How does a small helical protein grip a row of strands where greasy side chains lie among charged ones? It has to cover the nonpolar patches while leaving nearby charges either in water or paired with a partner. That is the problem at this site on a C-type lysozyme inhibitor domain-containing protein from Psychrobacter. All structures and binding outcomes here are computed, not measured.

The target sequence: MNTITKIATALPALALLSACATTTPTTPETTDTPAPEKVTAAYDRMAAAPYTCTDGSTIMAKQSINKKQVILNATLPKVKWTEQKLVLNGDVKGDVASYVNDSNPKAVYAWHMKGDKGIFAMKWASGQEYKVNCQL

The starting 64-residue minibinder: QSIAEEFRERLGVSEEFLDVYADINRRMGFGEEYVRSLAELVGVDPDEFVRLFRRFYREWLRRQ

A model of the two together, with the target as the first chain:
């Protein structure tokens, strides 16, 4: 066991105290606007279905009459969406409805639903993903 | 037997559903976590679904 020689070099102190500064959460710069998508199907007068999601998100979803389109109104705090409208196209196979919007070059969006459960997912062009489980 | 038949027999998942999901996966490129969530939505074992879906998806791509 050798004695360690002390280094007498004083380093400049870094003043990193900003404890009383305005608290600003770091927001990911991945917030994007969904691509424009047209409402191209007929919808009935029923209210949108109100989903509650595992991260405190909420999604209002309304399928078209022919079930080939869905309109979402999504509040997703983690991606900084508040009542964001999103139209997705898809179909029902068996008892699962699956819908995609891939018209935005910056991100792809998906909504899947079965019974009282749903899944919202999106993937940015960077490869970052967001996924949330929802239920009525 | 085909992979699609194995899906139907072991997991009760139709080939029509697998075809729709394969097309979505090609367009989106989601990872395994998303596939697991889909398995949970349809009420099947996520580990089995992921393993069979990867085999199904490779074969499905060759048919496109």
């Amino acid at each position: 066991m050798n004695t360690i020689t002390k280094i007498a070099t004083a380093l400049p102190a870094l003043a990193l105290l900003s404890a009383c500064a305005t608290t600003t959460p770091t927001t990911p710069e991945t917030t994007d606007t969904p691509a424009p998508e047209k409402v191209t199907a007929a919808y009935d007068r029923m209210a949108a279905a109100p989903y509650t999601c595992t991260d405190g998100s909420t999604i209002m979803a309304k399928q078209s009459i022919n079930k080939k389109q869905v309109i979402l109104n999504a509040t997703l705090p983690k991606v900084k969406w508040t009542e964001q409208k999103l139209v997705l196209n898809g179909d029902v196979k068996g008892d699962v409805a699956s819908y995609v919007n891939d018209s935005n070059p910056k991100a792809v969006y998906a909504w899947h639903m079965k019974g009282d459960k749903g899944i919202f997912a999106m993937k940015w062009a960077s490869g970052q993903e967001y996924k949330v489980n929802c239920q009525l | 037997q085909s992979i699609a038949e194995e899906f139907r027999e072991r997991l009760g998942v139709s080939e029509e559903f697998l075809d729709v999901y394969a097309d979505i996966n090609r367009r989106m490129g989601f990872g395994e976590e998303y596939v697991r969530s889909l398995a949970e939505l349809v009420g099947v074992d996520p580990d089995e679904f992921v393993r069979l879906f990867r085999r199904f998806y490779r074969e499905w791509l060759r048919r496109q």

The binder meets the target with its second helix, its third helix and the loop between them. Each mutant is made from and compared with the template, meaning the best design so far, and its mutation is carried forward only if it ranks higher. Mutations are always in the binder.

Is predicted binding better after E33Q, or not?

Result: Not better; essentially unchanged. E33, on the third helix, only grazes target K131, and glutamine finds no lasting partner. Binder G31 also loses its backbone hydrogen bond to target E129, at no evident cost.

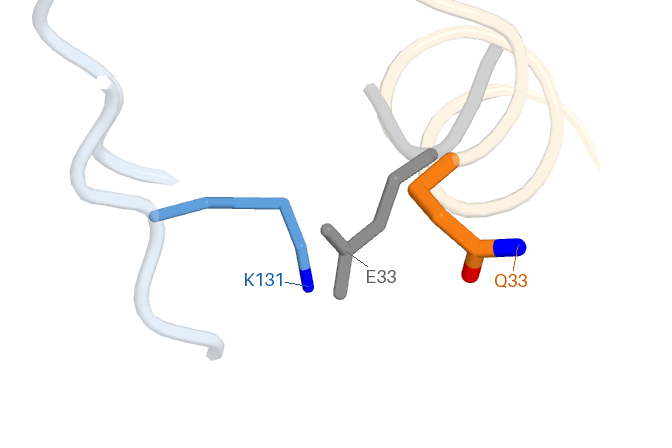
E33Q beside target K131, with the old side chain in gray, the new one in orange and the target in blue. These views use one predicted model apiece and draw its polar contacts as dashes; the text counts only contacts that most of the models share.

Can the V42M mutant out-bind the template in the predictions?

Result: Yes, it can. This third-helix position keeps its backbone hydrogen bond to target K114, and methionine also reaches target V96. The longer side chain plausibly covers nonpolar surface that valine cannot. V42M joins the template.

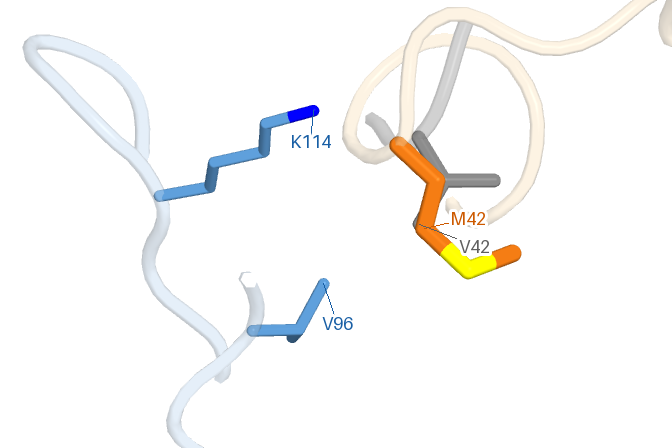
V42M with target V96 and K114.

Does L41Q cost any predicted binding?

Result: Yes, a great deal is lost. From the third helix, L41 nestles against target H112, M113, K114, K117 and I119. The mutant has no reliably modelled placement, so its contacts are unknown, but a polar amide is probably a poor substitute in such close quarters.

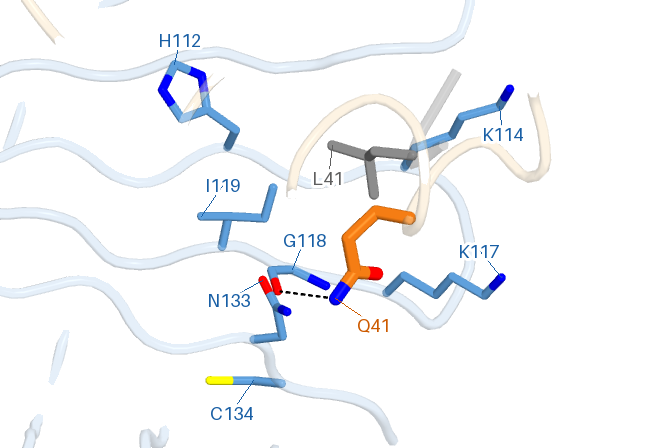
L41Q with target residues including H112, K114, K117 and I119.

Is L41D predicted to be affinity-enhancing, affinity-reducing or neutral?

Result: Affinity-reducing, by a large margin. Again the complex cannot be modelled with confidence. Target K114 and K117 might seem to invite an acid, but lysines also have long hydrocarbon stems, and short, charged aspartate likely cannot reproduce leucine's packing.

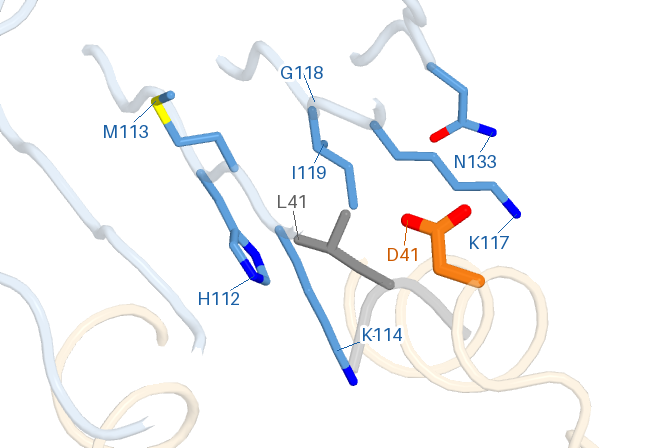
L41D with target residues including H112, M113, K114, K117 and I119.

In modelled binding, is E16L an improvement or a regression?

Result: A regression. Either side chain at this second-helix position merely brushes target K93, while binder M42 loses its contact with target V96. Removing a negative charge near a lysine may contribute, though the local contacts do not settle the cause.

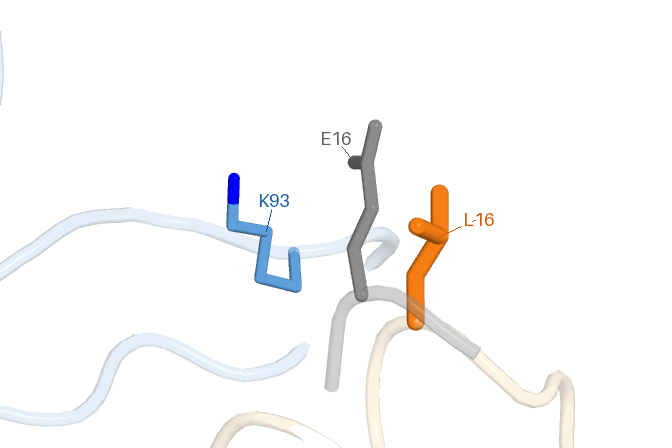
E16L beside target K93.

Is computed binding better after F17Q, or not?

Result: Better, yes, and by a lot. On the second helix, F17 lies against target K93 and V96, whereas glutamine lies against K93 and the loop residue G94. Binder E33 also gains contact with target K131. A flexible, polar side chain may suit this spot beside a lysine better than an aromatic ring does. The template now carries V42M+F17Q.

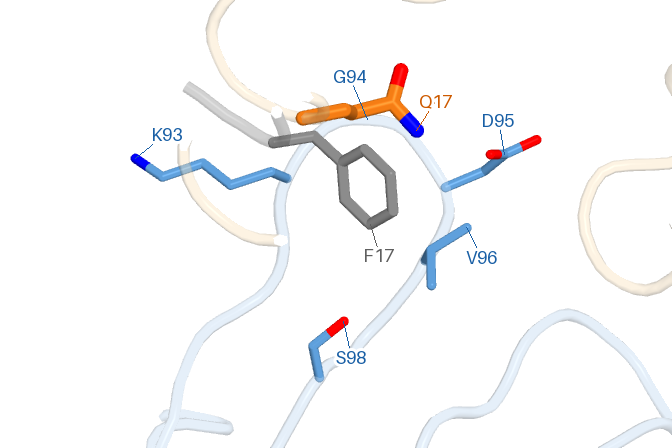
F17Q with target K93, G94, D95, V96 and S98.

Can the F30M mutant be expected to out-bind the template?

Result: Yes, by a wide margin. In the binder's loop, F30 rests on target A121, while methionine only skims target E129. The gains appear next door: binder M28 now packs against target K123, and G31 makes a backbone hydrogen bond to target E129. Removing the rigid ring may let these neighbours settle. F30M is carried forward.

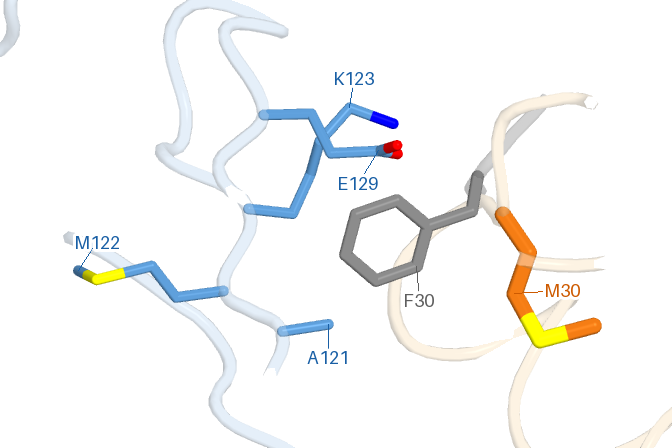
F30M with target A121, M122, K123 and E129.

Does E40H cost anything in modelled binding?

Result: No cost; binding holds. E40, on the third helix, has only a glancing contact with target N133, and histidine has no persistent one. There seems to be little here to lose, and the template stays as it is.

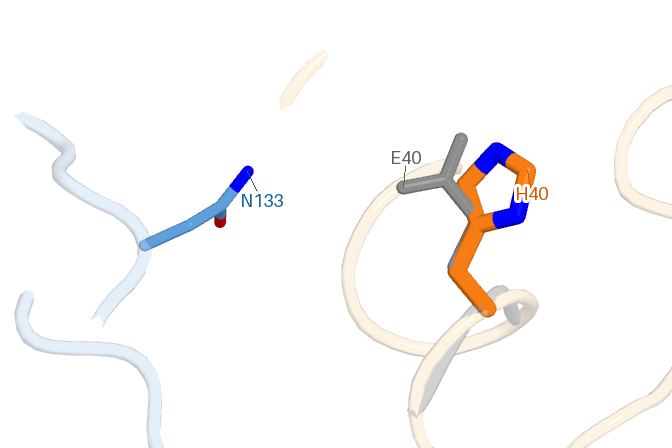
E40H beside target N133.

Does L41M count as affinity-enhancing, affinity-reducing or neutral in the predictions?

Result: Neutral. Methionine keeps leucine's partners and adds target V96 and G118, while binder M42 loses its backbone hydrogen bond to target K114. Set beside glutamine and aspartate, this suggests that position 41 needs a sizeable nonpolar side chain, with some freedom of shape.

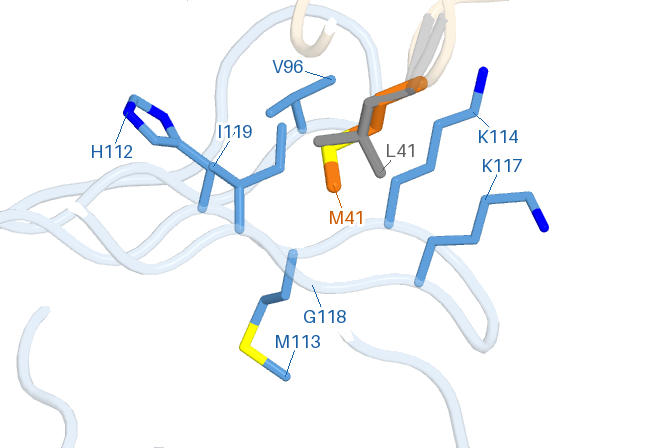
L41M with target V96, H112, M113, K114, K117, G118 and I119.

For predicted binding, is G31S an improvement or a regression?

Result: Neither; it performs on par. Serine keeps the loop's backbone hydrogen bond to target E129 and adds one from its hydroxyl. Binder E33 gains a salt bridge to target K131, and binder Y34 meets target E129. Exposed polar pairs compete with water, which may be why the extra contacts bring no advantage.

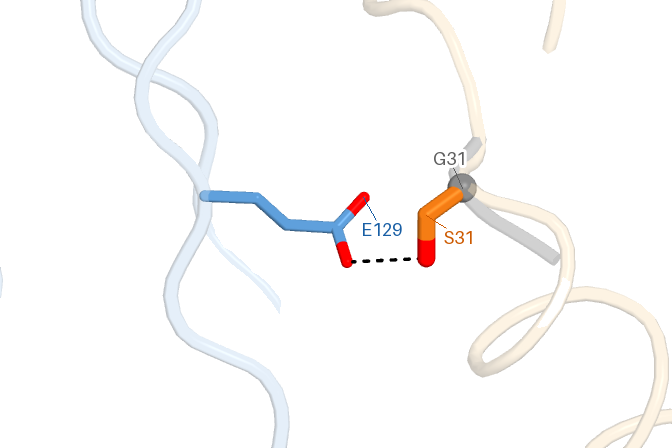
G31S beside target E129.

Is modelled binding better after M42Y, or not?

Result: Not better; about the same. In this template, M42 offers just its backbone hydrogen bond to target K114. Tyrosine leans on target V96 and K114, and binder L41 takes over that bond. Binder Y34 and E40 gain contacts with target E129 and N133, while binder Q17, M28 and L41 lose interactions with target K93, K123 and H112, respectively. The changes appear to cancel.

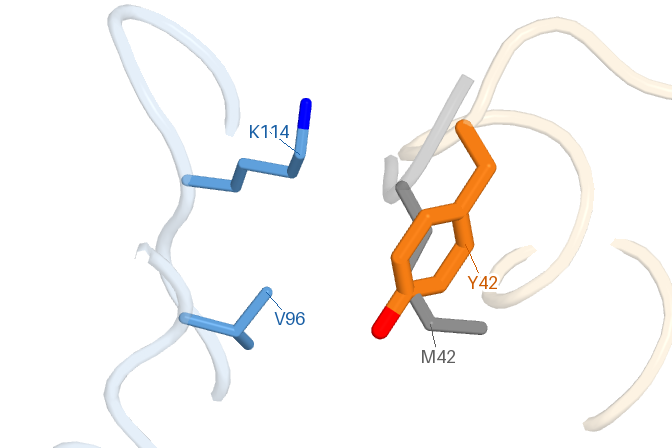
M42Y with target V96 and K114.

Can V20T beat the template in computed binding?

Result: No, it ties. V20, on the second helix, sits against target K93, whereas the similarly sized but more polar threonine only grazes target K93 and S98. Close nonpolar contact here seems dispensable.

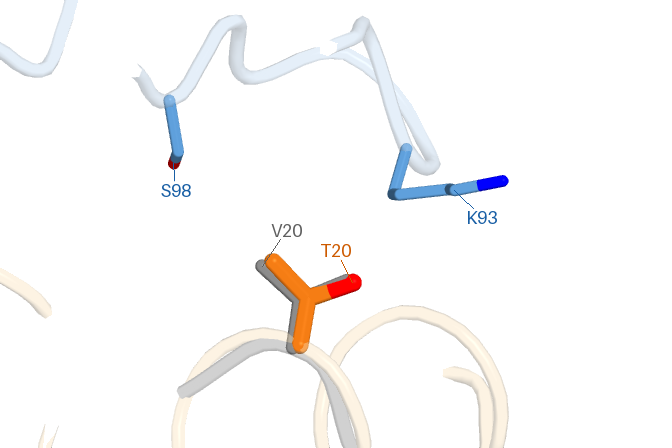
V20T with target K93 and S98.

Does L38F carry a cost in predicted binding?

Result: Yes, binding is lost. L38, on the third helix, touches target H112 and I119, and phenylalanine trades I119 for V96. Binder M28 loses its packing and backbone hydrogen bond with target K123, and G31 loses its bond to target E129. New contacts from binder I24, M28 and M30 to target H112, Y109 and K123, respectively, do not compensate. The bulkier ring probably shifts how the binder sits.

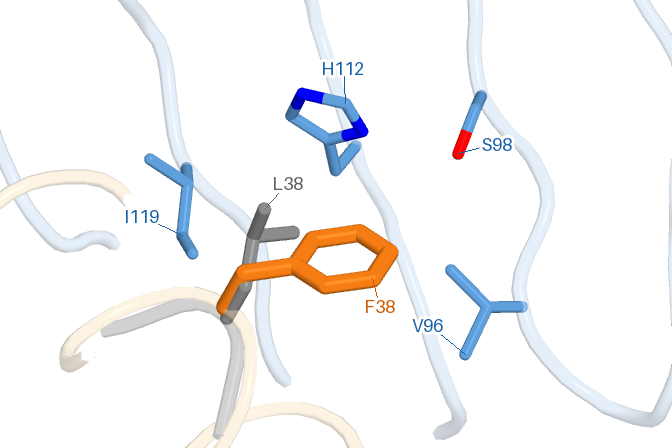
L38F with target V96, S98, H112 and I119.

Is S37A expected to be affinity-enhancing, affinity-reducing or neutral?

Result: Neutral. Alanine preserves this third-helix position's packing against target I119 and K131 but gives up serine's hydrogen bonds to target K131 and N133. A small side chain that fits may matter more than the hydroxyl.

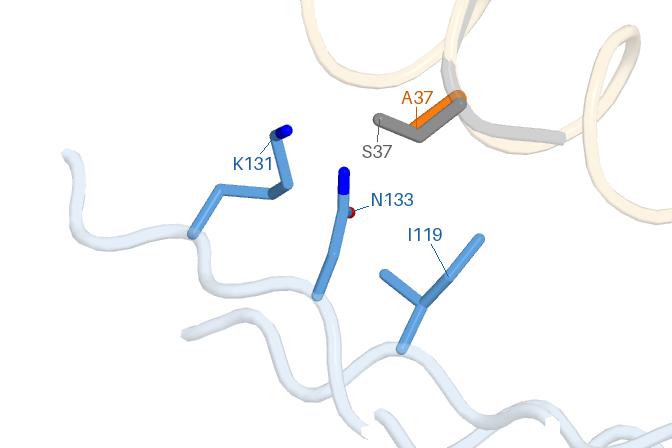
S37A with target I119, K131 and N133.

In computed binding, is R27N a step forward or back?

Result: Neither; it is level with the template. On the second helix, R27 covers target V100 and forms a salt bridge with target D102, while asparagine only hydrogen-bonds to D102. Binder E33 gains a salt bridge to target K131, but binder V20, G31 and S37 lose interactions with target K93, E129 and K131, respectively. A neutral polar partner apparently suffices for D102.

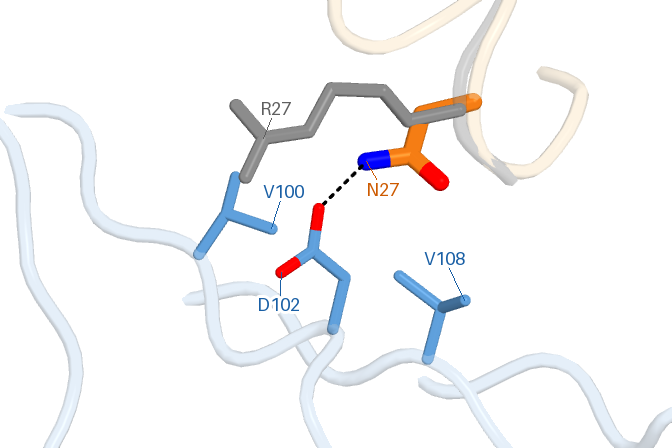
R27N with target V100, D102 and V108.

Is binding predicted to be better after E33L, or not?

Result: Not better; unchanged. Leucine, like glutamate, makes only slight contact with target K131. With acid, amide and hydrocarbon all faring alike, position 33 looks peripheral.

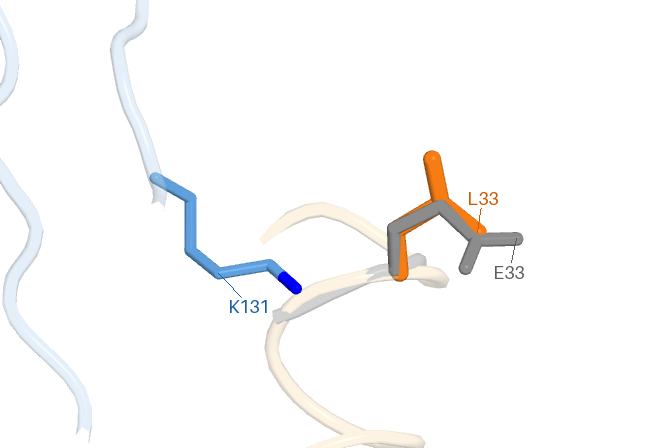
E33L beside target K131.

Can the Q17F mutant out-bind the template, as modelled?

Result: No, it falls short. Restoring phenylalanine keeps target K93 in contact but swaps G94 for V96, and binder G31 loses its backbone hydrogen bond to target E129. The preference for glutamine thus holds with M30 present, and touching V96 is evidently no benefit in itself.

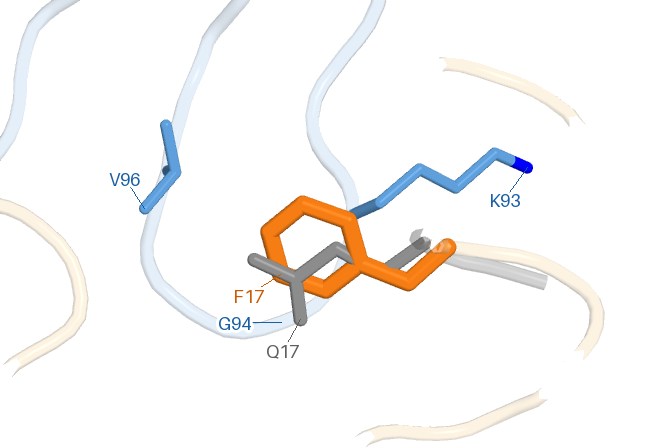
Q17F with target K93, G94 and V96.

Does Y21L cost any computed binding?

Result: No cost; binding holds. Y21, on the second helix, lightly touches target V96, S98 and H112, and leucine still brushes the latter two. The ring seems to contribute little.

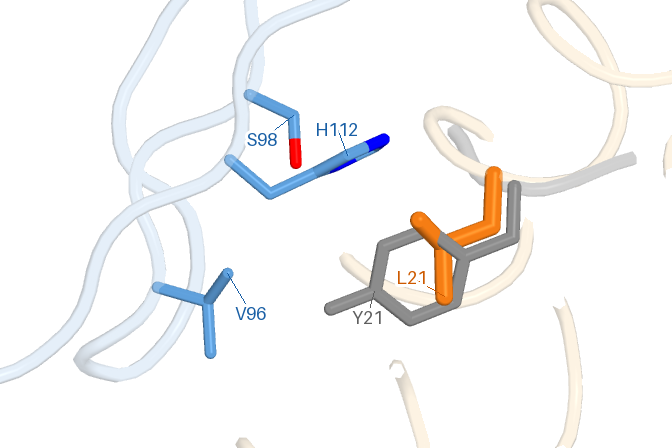
Y21L with target V96, S98 and H112.

Which design ranks best overall? It is F17Q+F30M+V42M, which has a confidently modelled interface and is predicted to bind far better than the start.

Its sequence: QSIAEEFRERLGVSEEQLDVYADINRRMGMGEEYVRSLAELMGVDPDEFVRLFRRFYREWLRRQ

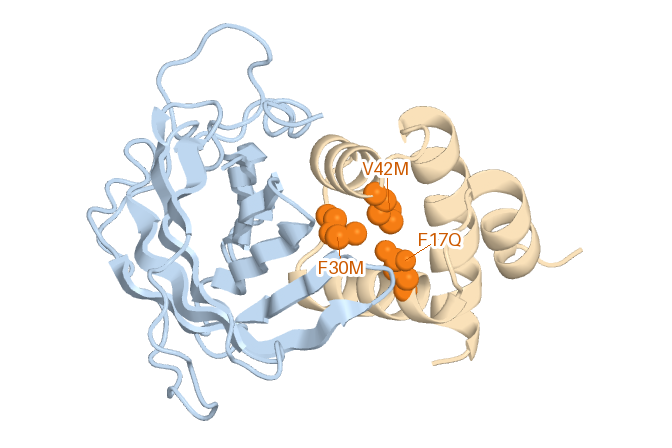
The whole final complex, with the target in pale blue, the binder in pale orange and the side chains of Q17, M30 and M42 as orange spheres.

So what does this target want from a binder? The predictions favor a nonpolar centre on the third helix, with L38 and L41 against target H112 and I119. Position 41 takes leucine or methionine, position 38 prefers leucine to phenylalanine, and position 37 accepts serine or alanine. Binder Y34 hydrogen-bonds to target H112, I24 covers target V100, and M28 spreads from target V108 and A110 to K123, though no mutant tests those three binder residues.

Around that centre, the predictions favor polar E16 and Q17 beside target K93, and flexible methionine at binder positions 30 and 42, with tyrosine an equal at 42. The binder's backbone from M28 to G31 bonds to target K123 and E129, and either arginine or asparagine at 27 serves target D102. The choices to avoid are glutamine or aspartate at 41, leucine at 16, and phenylalanine at 17, 30 or 38. Extra contacts alone do not promise better predicted binding, so each side chain is best judged together with its effect on its neighbours.